# Mutating a nanobody against the head-to-tail stopper

The target is the head-to-tail stopper: MTFPAQFDVQYEKYRAGAKNAHGNAVDAWDPPVPRKVIGWGPPQSSQPEPKLAGHDREVVDIEVMVPPDWTSGHRDRITLPGEGITQQIGGVESTAGNPFGWVPGHIINVRRVDG

The starting nanobody, numbered sequentially rather than by an antibody scheme, is: DVQLVESGGGLVQAGGSLRLSCAASGFTSGGIAEYWGRQAPGKGREWVSGITVRFGITAYASSVKGRFTISRDNAKNTLYLQMNNLKPEDTALYYCVKLDKIYDDDGTSSRFIHYWGQGTQVTVSS

Predicted complex (target, then binder):
Amino acid sequence: MTFPAQFDVQYEKYRAGAKNAHGNAVDAWDPPVPRKVIGWGPPQSSQPEPKLAGHDREVVDIEVMVPPDWTSGHRDRITLPGEGITQQIGGVESTAGNPFGWVPGHIINVRRVDG
Amino acid sequence: DVQLVESGGGLVQAGGSLRLSCAASGFTSGGIAEYWGRQAPGKGREWVSGITVRFGITAYASSVKGRFTISRDNAKNTLYLQMNNLKPEDTALYYCVKLDKIYDDDGTSSRFIHYWGQGTQVTVSS
Repeated sequence: MTFPAQFDVQYEKYRAGAKNAHGNAVDAWDPPVPRKVIGWGPPQSSQPEPKLAGHDREVVDIEVMVPPDWTSGHRDRITLPGEGITQQIGGVESTAGNPFGWVPGHIINVRRVDG
Repeated sequence: DVQLVESGGGLVQAGGSLRLSCAASGFTSGGIAEYWGRQAPGKGREWVSGITVRFGITAYASSVKGRFTISRDNAKNTLYLQMNNLKPEDTALYYCVKLDKIYDDDGTSSRFIHYWGQGTQVTVSS
């Protein structure tokens, strides 16, 4: 049994290697599809410095708690109610490894997308 | 460091009630979820109930749903398990577990860690 994932979000998978009509590389995402998440909020920290994630050390704006079977990757987009479009930084962070074999859900790190 | 101390266990007749408490000290910044697990003699470890720290969302194992209620007192940083209509099958050592997020020394990556206490014994006689 897992925490209920009751909040609808819009998810867009990033398509690496997309090209425009001129053969130039462009960023592209699949059309949005609805998915469910457990919740989201600002990163938790005891320190004043911002939370960083990913290879480029991008600032994390929001942590999203997702069901244990969730799959997504770097640069995927998630539109969160009240927060707008966000983009995933790095991979899914696993919360597995407790002594009772229960996986409460995983964490993804996202930043807000301006414009 | 986080310390977890479970209390409230004991001997109770079937149909009775107990309230377990789990006091946490040594605050961490990354509280994600807290839960109760149990282990009966000769049985494996079983997850019982959980609660998300920030959202208050709860979940229950099917064997306890409708009989047990998990809750938190945020001001006291204390986790509770109200156990009603207890059955002999509920006899076990009950553990409080806290899932926390910790960061590497330079703050560039993180991992999750689970803390648990020594447990409190619940024994339900028929």

All structures and all gains or losses in binding described here are computed predictions, with no measurement to confirm them.

## CDR2 and the charged patch opposite CDR3

The first mutant, G50L/I51K in CDR2, ranks far worse than the starting design, which remains the baseline. Originally, binder Gly50 only grazes target Phe3 and Trp102, and binder Ile51 just reaches the same phenylalanine. The mutant cannot be placed reliably on the target, so there are no new contacts to interpret. Leucine may need room that is not there, or lysine may put a charge where the fold prefers a hydrophobic residue.

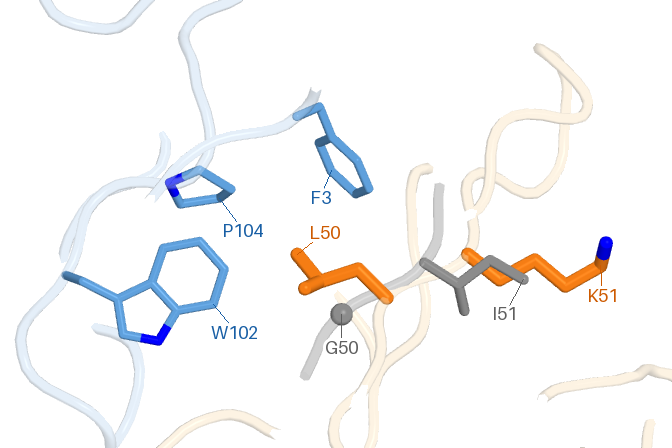
G50L/I51K near target Phe3, Trp102 and Pro104, with old side chains in gray, new ones in orange and target residues in blue. The close-ups each come from a single predicted structure, whose polar contacts are dashed; the text follows the consensus of the predictions, so the two can differ.

F55H/K101E, which changes CDR2 and CDR3, is predicted to be beneficial and becomes the baseline. Binder Phe55 lies against target Gly39, Trp40 and Met65, whereas His55 forms a hydrogen bond to the backbone of that tryptophan. Binder Lys101 makes salt bridges with target Glu63 and Glu93 but sits close to target Lys51. Glu101 reverses the arrangement, pairing with the lysine and sitting near the glutamates. Either charge is a compromise in this mixed patch, and the gain cannot be assigned to one mutation.

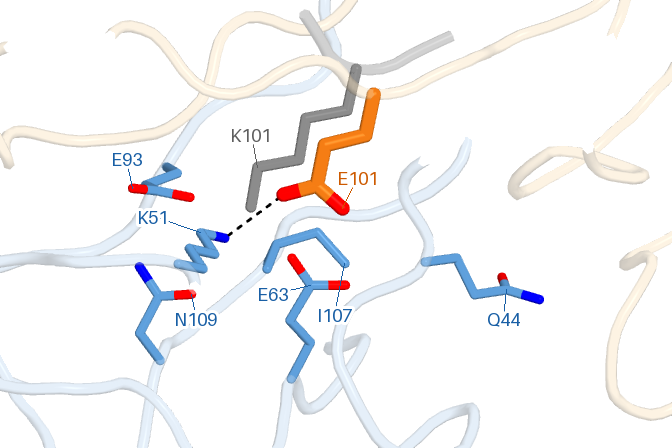
K101E with target Gln44, Lys51, Glu63, Glu93, Ile107 and Asn109.

S109Y in CDR3 is predicted to be neutral, so serine stays. Neither side chain keeps a lasting contact with the target, which probably explains why so much extra bulk is tolerated. Elsewhere, binder Thr28 loses its packing against target Ser46 at no evident cost.

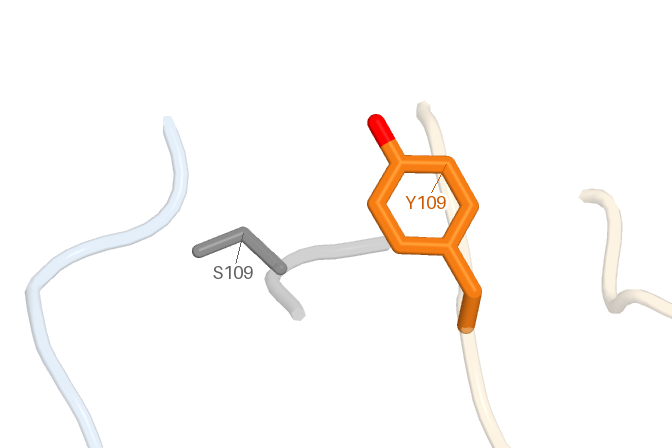
S109Y with the old binder laid onto the new pose and no target residue near enough to draw.

With G50F alone, predicted affinity falls sharply, and glycine is kept. Its light contact with target Phe3 and Trp102 again gives way to a complex too uncertain to read. This time position 50 is isolated, so a large side chain there is enough to cause the loss. Both the leucine and phenylalanine results fit the idea that glycine leaves space for the target's aromatic rings, although an effect on the nanobody's own fold is also possible.

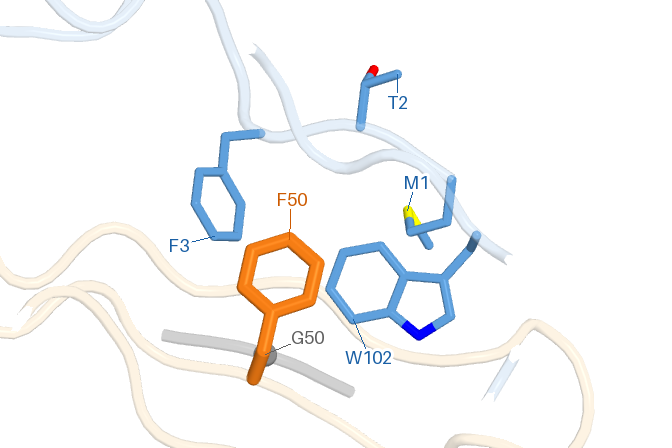
G50F beside target Met1, Thr2, Phe3 and Trp102.

## CDR1 and CDR3 along the target's loops

Y35N/H114Y, in CDR1 and CDR3 respectively, ranks worse and is dropped. Binder Tyr35 rests against target Asn98 and Trp102, while the shorter Asn35 reaches only the tryptophan. At binder position 114, tyrosine keeps histidine's hydrogen bond to the backbone of target Thr95 and adds one to target Asn98, but loses contact with target Gly97. The added bond may not repay the loss of aromatic surface at position 35, though either mutation could be responsible.

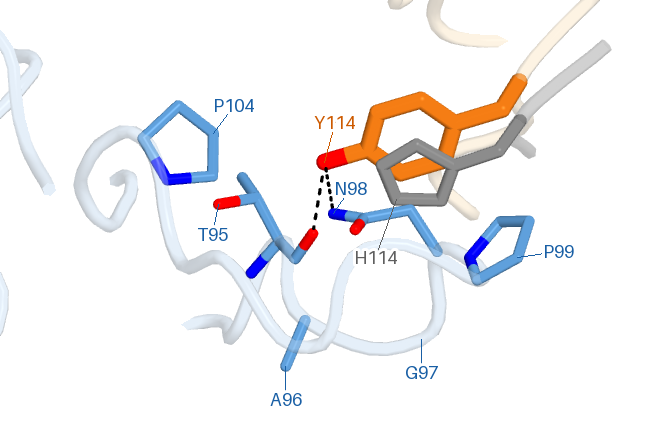
H114Y alongside target Thr95 through Pro99 and Pro104.

Predicted affinity falls with E101K/S109D, so the baseline keeps Glu101 and Ser109. The restored lysine regains salt bridges with target Glu63 and Glu93, but once more faces the like charge of target Lys51. Binder Asp109, like the serine it replaces, has no stable partner on the target.

Because position 109 also tolerates tyrosine, the charge reversal at 101 is the likelier cause. That suggests complementing target Lys51 matters more than pairing with the glutamates, though a longer-range effect of the aspartate is not excluded.

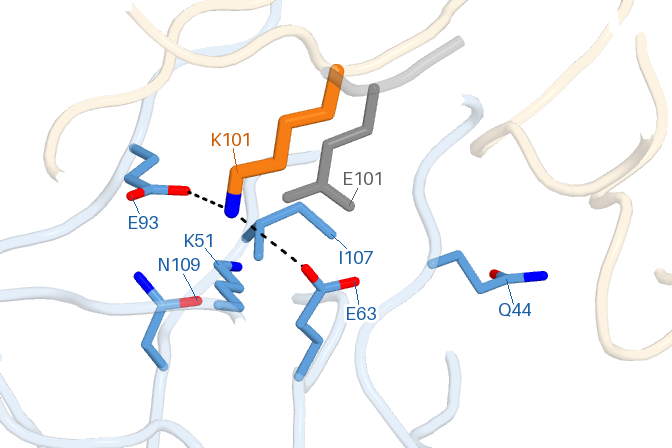
E101K among target Gln44, Lys51, Glu63, Glu93, Ile107 and Asn109.

## The CDR2 tip against the target's strands

R54F raises predicted affinity and is carried into the baseline. Binder Arg54 runs along target Gly41, Pro42 and Gln44 and donates a hydrogen bond to the proline's backbone. Phe54 gives up the proline, keeps the other neighbors and extends over target Gly39, Trp40 and Glu63. Glycines leave a strand's backbone exposed, and a flat ring plausibly covers such a surface better than a flexible, charged chain.

CDR1 gains contacts too. Binder Thr28 hydrogen-bonds to the backbone of target Ser46, and binder Ile32 meets target Gln44 and Ile107. The benefit belongs to this single mutation, but part of it may be indirect.

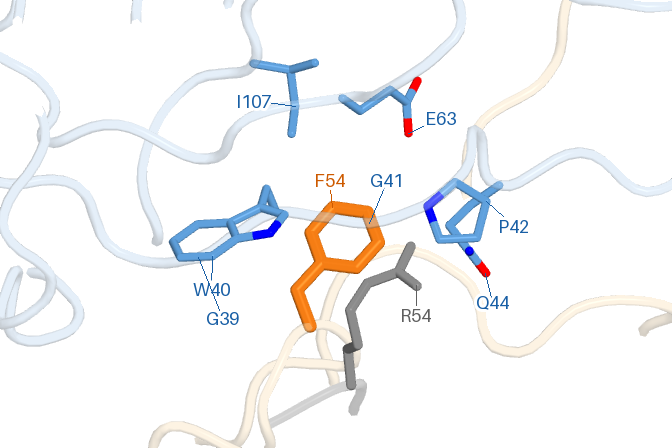
R54F with target Gly39 through Pro42, Gln44, Glu63 and Ile107.

## The polar contacts of CDR3

Y103H/D106N ranks about level with the baseline and is not adopted. Binder His103 keeps the tyrosine's contacts with target Ser45 and Lys51, adds a hydrogen bond to that serine and uses its backbone to bond with target Gln47. Binder Asn106 retains the aspartate's backbone hydrogen bond to target Arg57 but, being uncharged, loses the salt bridge. Nearby, binder Ser110 gains a bond to target Lys51, while binder Gly107 loses one to target Leu52. These gains and losses may simply cancel.

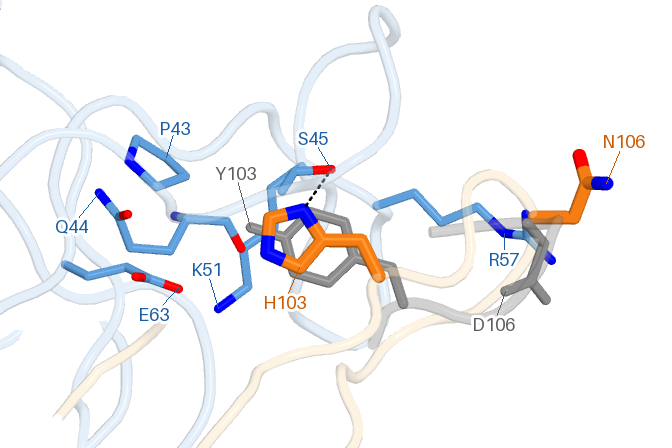
Y103H/D106N with target Pro43, Gln44, Ser45, Lys51, Arg57 and Glu63.

Y103R/F112Y leaves predicted affinity essentially unchanged, and the baseline stands. Binder Arg103 keeps the tyrosine's neighbors and adds hydrogen bonds involving target Ser45, Gln47 and the backbone of Glu49 and Pro50. Binder Tyr112 preserves the phenylalanine's packing against target Glu93, Thr95 and Ile107 and bonds to target Lys51 and Glu93.

Meanwhile, binder Asp106 loses its salt bridge to target Arg57, and binder Ser110 loses its bond to target Glu93. Exposed polar groups already bond with water, which may be why rearranging their partners yields so little here.

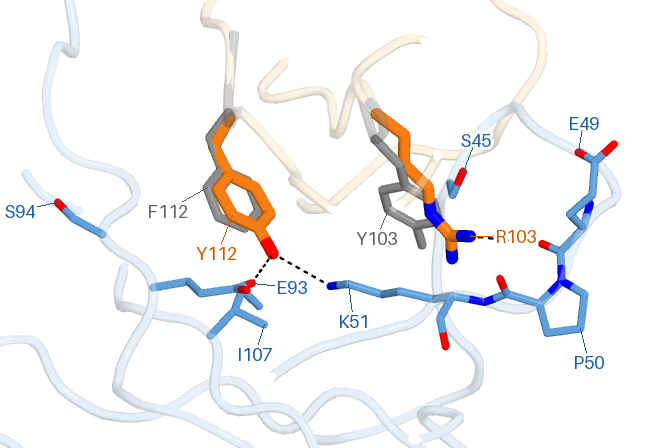
Y103R/F112Y with target Ser45, Glu49, Pro50, Lys51, Glu93, Ser94 and Ile107.

## The target's N-terminal segment and neighboring surfaces

I57V/G107S ranks better, and both mutations enter the baseline. In CDR2, binder Ile57 contacts target Phe3, Pro4 and Phe7, and the smaller valine lets go of only Phe7. In CDR3, binder Gly107 shares a backbone hydrogen bond with target Leu52, whereas Ser107 merely brushes target Arg57.

These local changes do not explain the gain. The nanobody may sit a little differently, since the backbone of binder Thr28 now bonds with target Ser46 and binder Ser29 bonds to the backbone of target Gln44. Neither mutation can be credited alone.

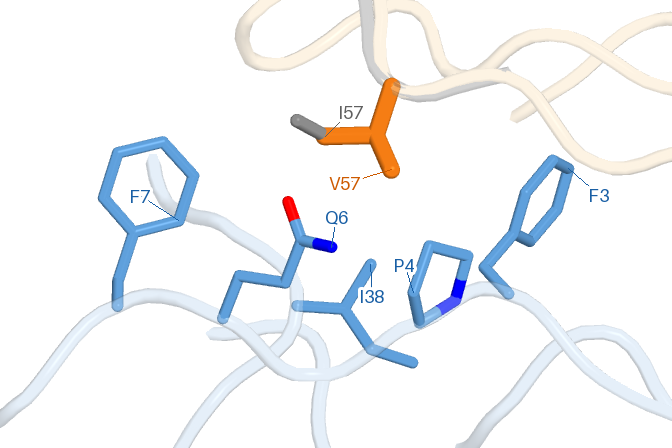
I57V near target Phe3, Pro4, Gln6, Phe7 and Ile38.

L99P in CDR3 is predicted to be deleterious, so leucine is retained. Binder Leu99 sits against target Thr95 and Pro104, while the substituted proline makes no persistent contact. The backbone-to-backbone bonds from binder Thr28 and Gly30 to target Ser46 and Gln44 also disappear, although binder Asp100 picks up contacts with target Ser45 and Ser46. Lost hydrophobic packing is a likely cause, and proline's constrained backbone may also reshape the loop.

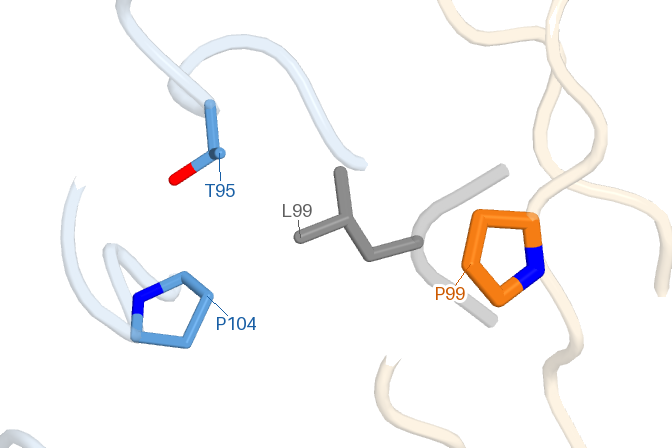
L99P with target Thr95 and Pro104.

For V57Y, predicted affinity falls steeply, and valine stays. Binder Tyr57 reaches target Phe7 but abandons the valine's contacts with target Phe3 and Pro4. CDR1 also loses hydrogen bonds to target Gln44 and Ser46. Isoleucine and valine both fit against the target's Phe3 and Pro4, so this site appears to suit a compact aliphatic group, while a long aromatic one may push the partners out of register.

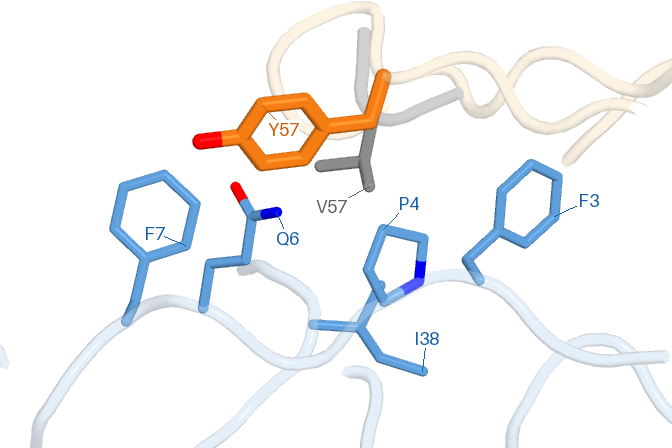
V57Y among target Phe3, Pro4, Gln6, Phe7 and Ile38.

H55Y/F112M ranks worse and is set aside. Binder Tyr55 touches target Phe7, Gly39 and Trp40 just as histidine does, but its hydrogen bond to the tryptophan no longer goes to the backbone. Binder Met112 holds on to target Thr95 and Ile107 and loses the ring's contact with target Glu93. CDR1 again sheds bonds to target Gln44 and Ser46. The altered hydrogen bond or the more flexible methionine could each contribute.

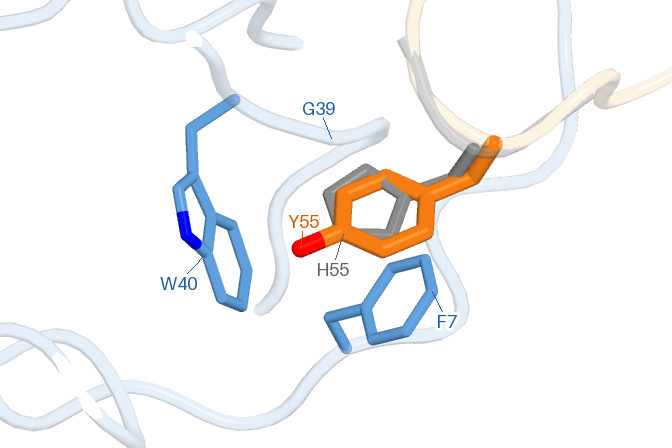
H55Y beside target Phe7, Gly39 and Trp40.

H55N on its own is predicted to be deleterious, leaving histidine in place. Binder Asn55 finds a backbone hydrogen bond at target Ile38 instead of Trp40, and it loses the packing against target Phe7, Gly39 and Trp40. The same CDR1 bonds go as well. Across phenylalanine, tyrosine, asparagine and histidine, a consistent reading is that histidine suits the site by combining ring packing with a bond to the strand's backbone.

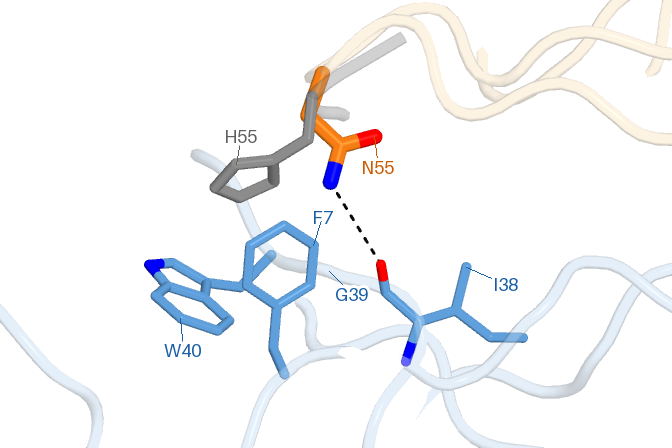
H55N with target Phe7, Ile38, Gly39 and Trp40.

A59I/V97G, in CDR2 and at the base of CDR3, lowers predicted affinity and is not kept. Binder Ala59 touches target Phe3, and isoleucine extends that contact to target Met1 and Pro4. Binder Val97 supports target Phe100, a contact glycine cannot maintain. Backbone bonds from CDR1 to target Gln44 and Ser46 are also lost. A gap beside target Phe100 may outweigh the added packing, although crowding by the isoleucine is possible too.

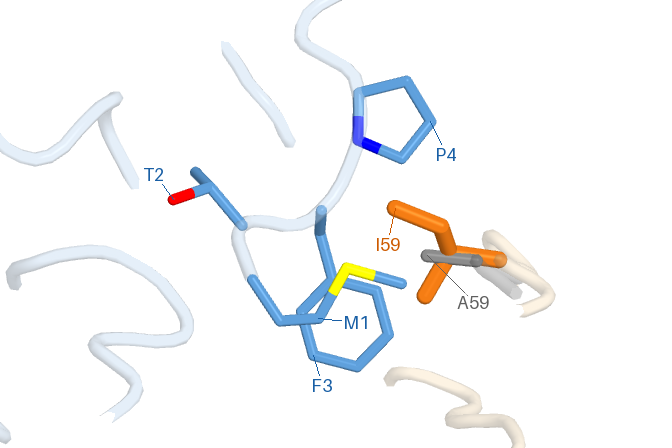
A59I next to target Met1, Thr2, Phe3 and Pro4.

## The interface as a whole

The best design carries R54F/F55H/I57V/K101E/G107S and ranks far better than the start, with a confidently predicted interface.

Its sequence is: DVQLVESGGGLVQAGGSLRLSCAASGFTSGGIAEYWGRQAPGKGREWVSGITVFHGVTAYASSVKGRFTISRDNAKNTLYLQMNNLKPEDTALYYCVKLDEIYDDDSTSSRFIHYWGQGTQVTVSS

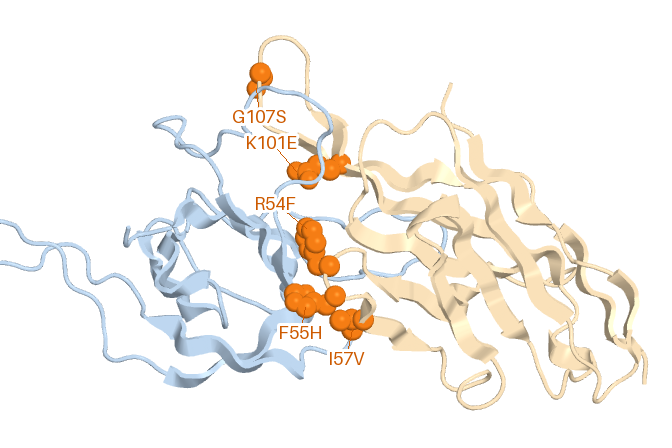
The whole final complex, with the target in pale blue, the binder in pale orange and side chains that differ from the start as orange spheres.

The predictions favor a binder that lays rings over the target's Gly39–Gly41 strand, with phenylalanine at position 54 and histidine at 55. Around target Phe3 they favor small binder residues: Gly50, a compact aliphatic such as Val57 and, less certainly, Ala59. At the mixed charged patch they lean toward binder Glu101 paired with target Lys51.

On the target's Thr95–Pro104 loop, the favored design keeps aliphatic Val97 and Leu99 and the rings of Tyr35, Phe112 and His114, though only Leu99 among these is tested alone. Framework residues Arg45, Trp47, Tyr95 and Trp116 complete the modelled packing around target Phe100 and Trp102. The CDR1 hydrogen bonds to target Gln44 and Ser46 also look worth preserving, since several lower-ranking mutants lose some of them.

The predictions argue most strongly against bulk at binder position 50 and tyrosine at 57. They also disfavor proline at 99 and shortening side chains that cover the target's aromatic residues. Extra hydrogen bonds around binder position 103, or a larger residue at 109, bring no predicted gain in the mutants tried.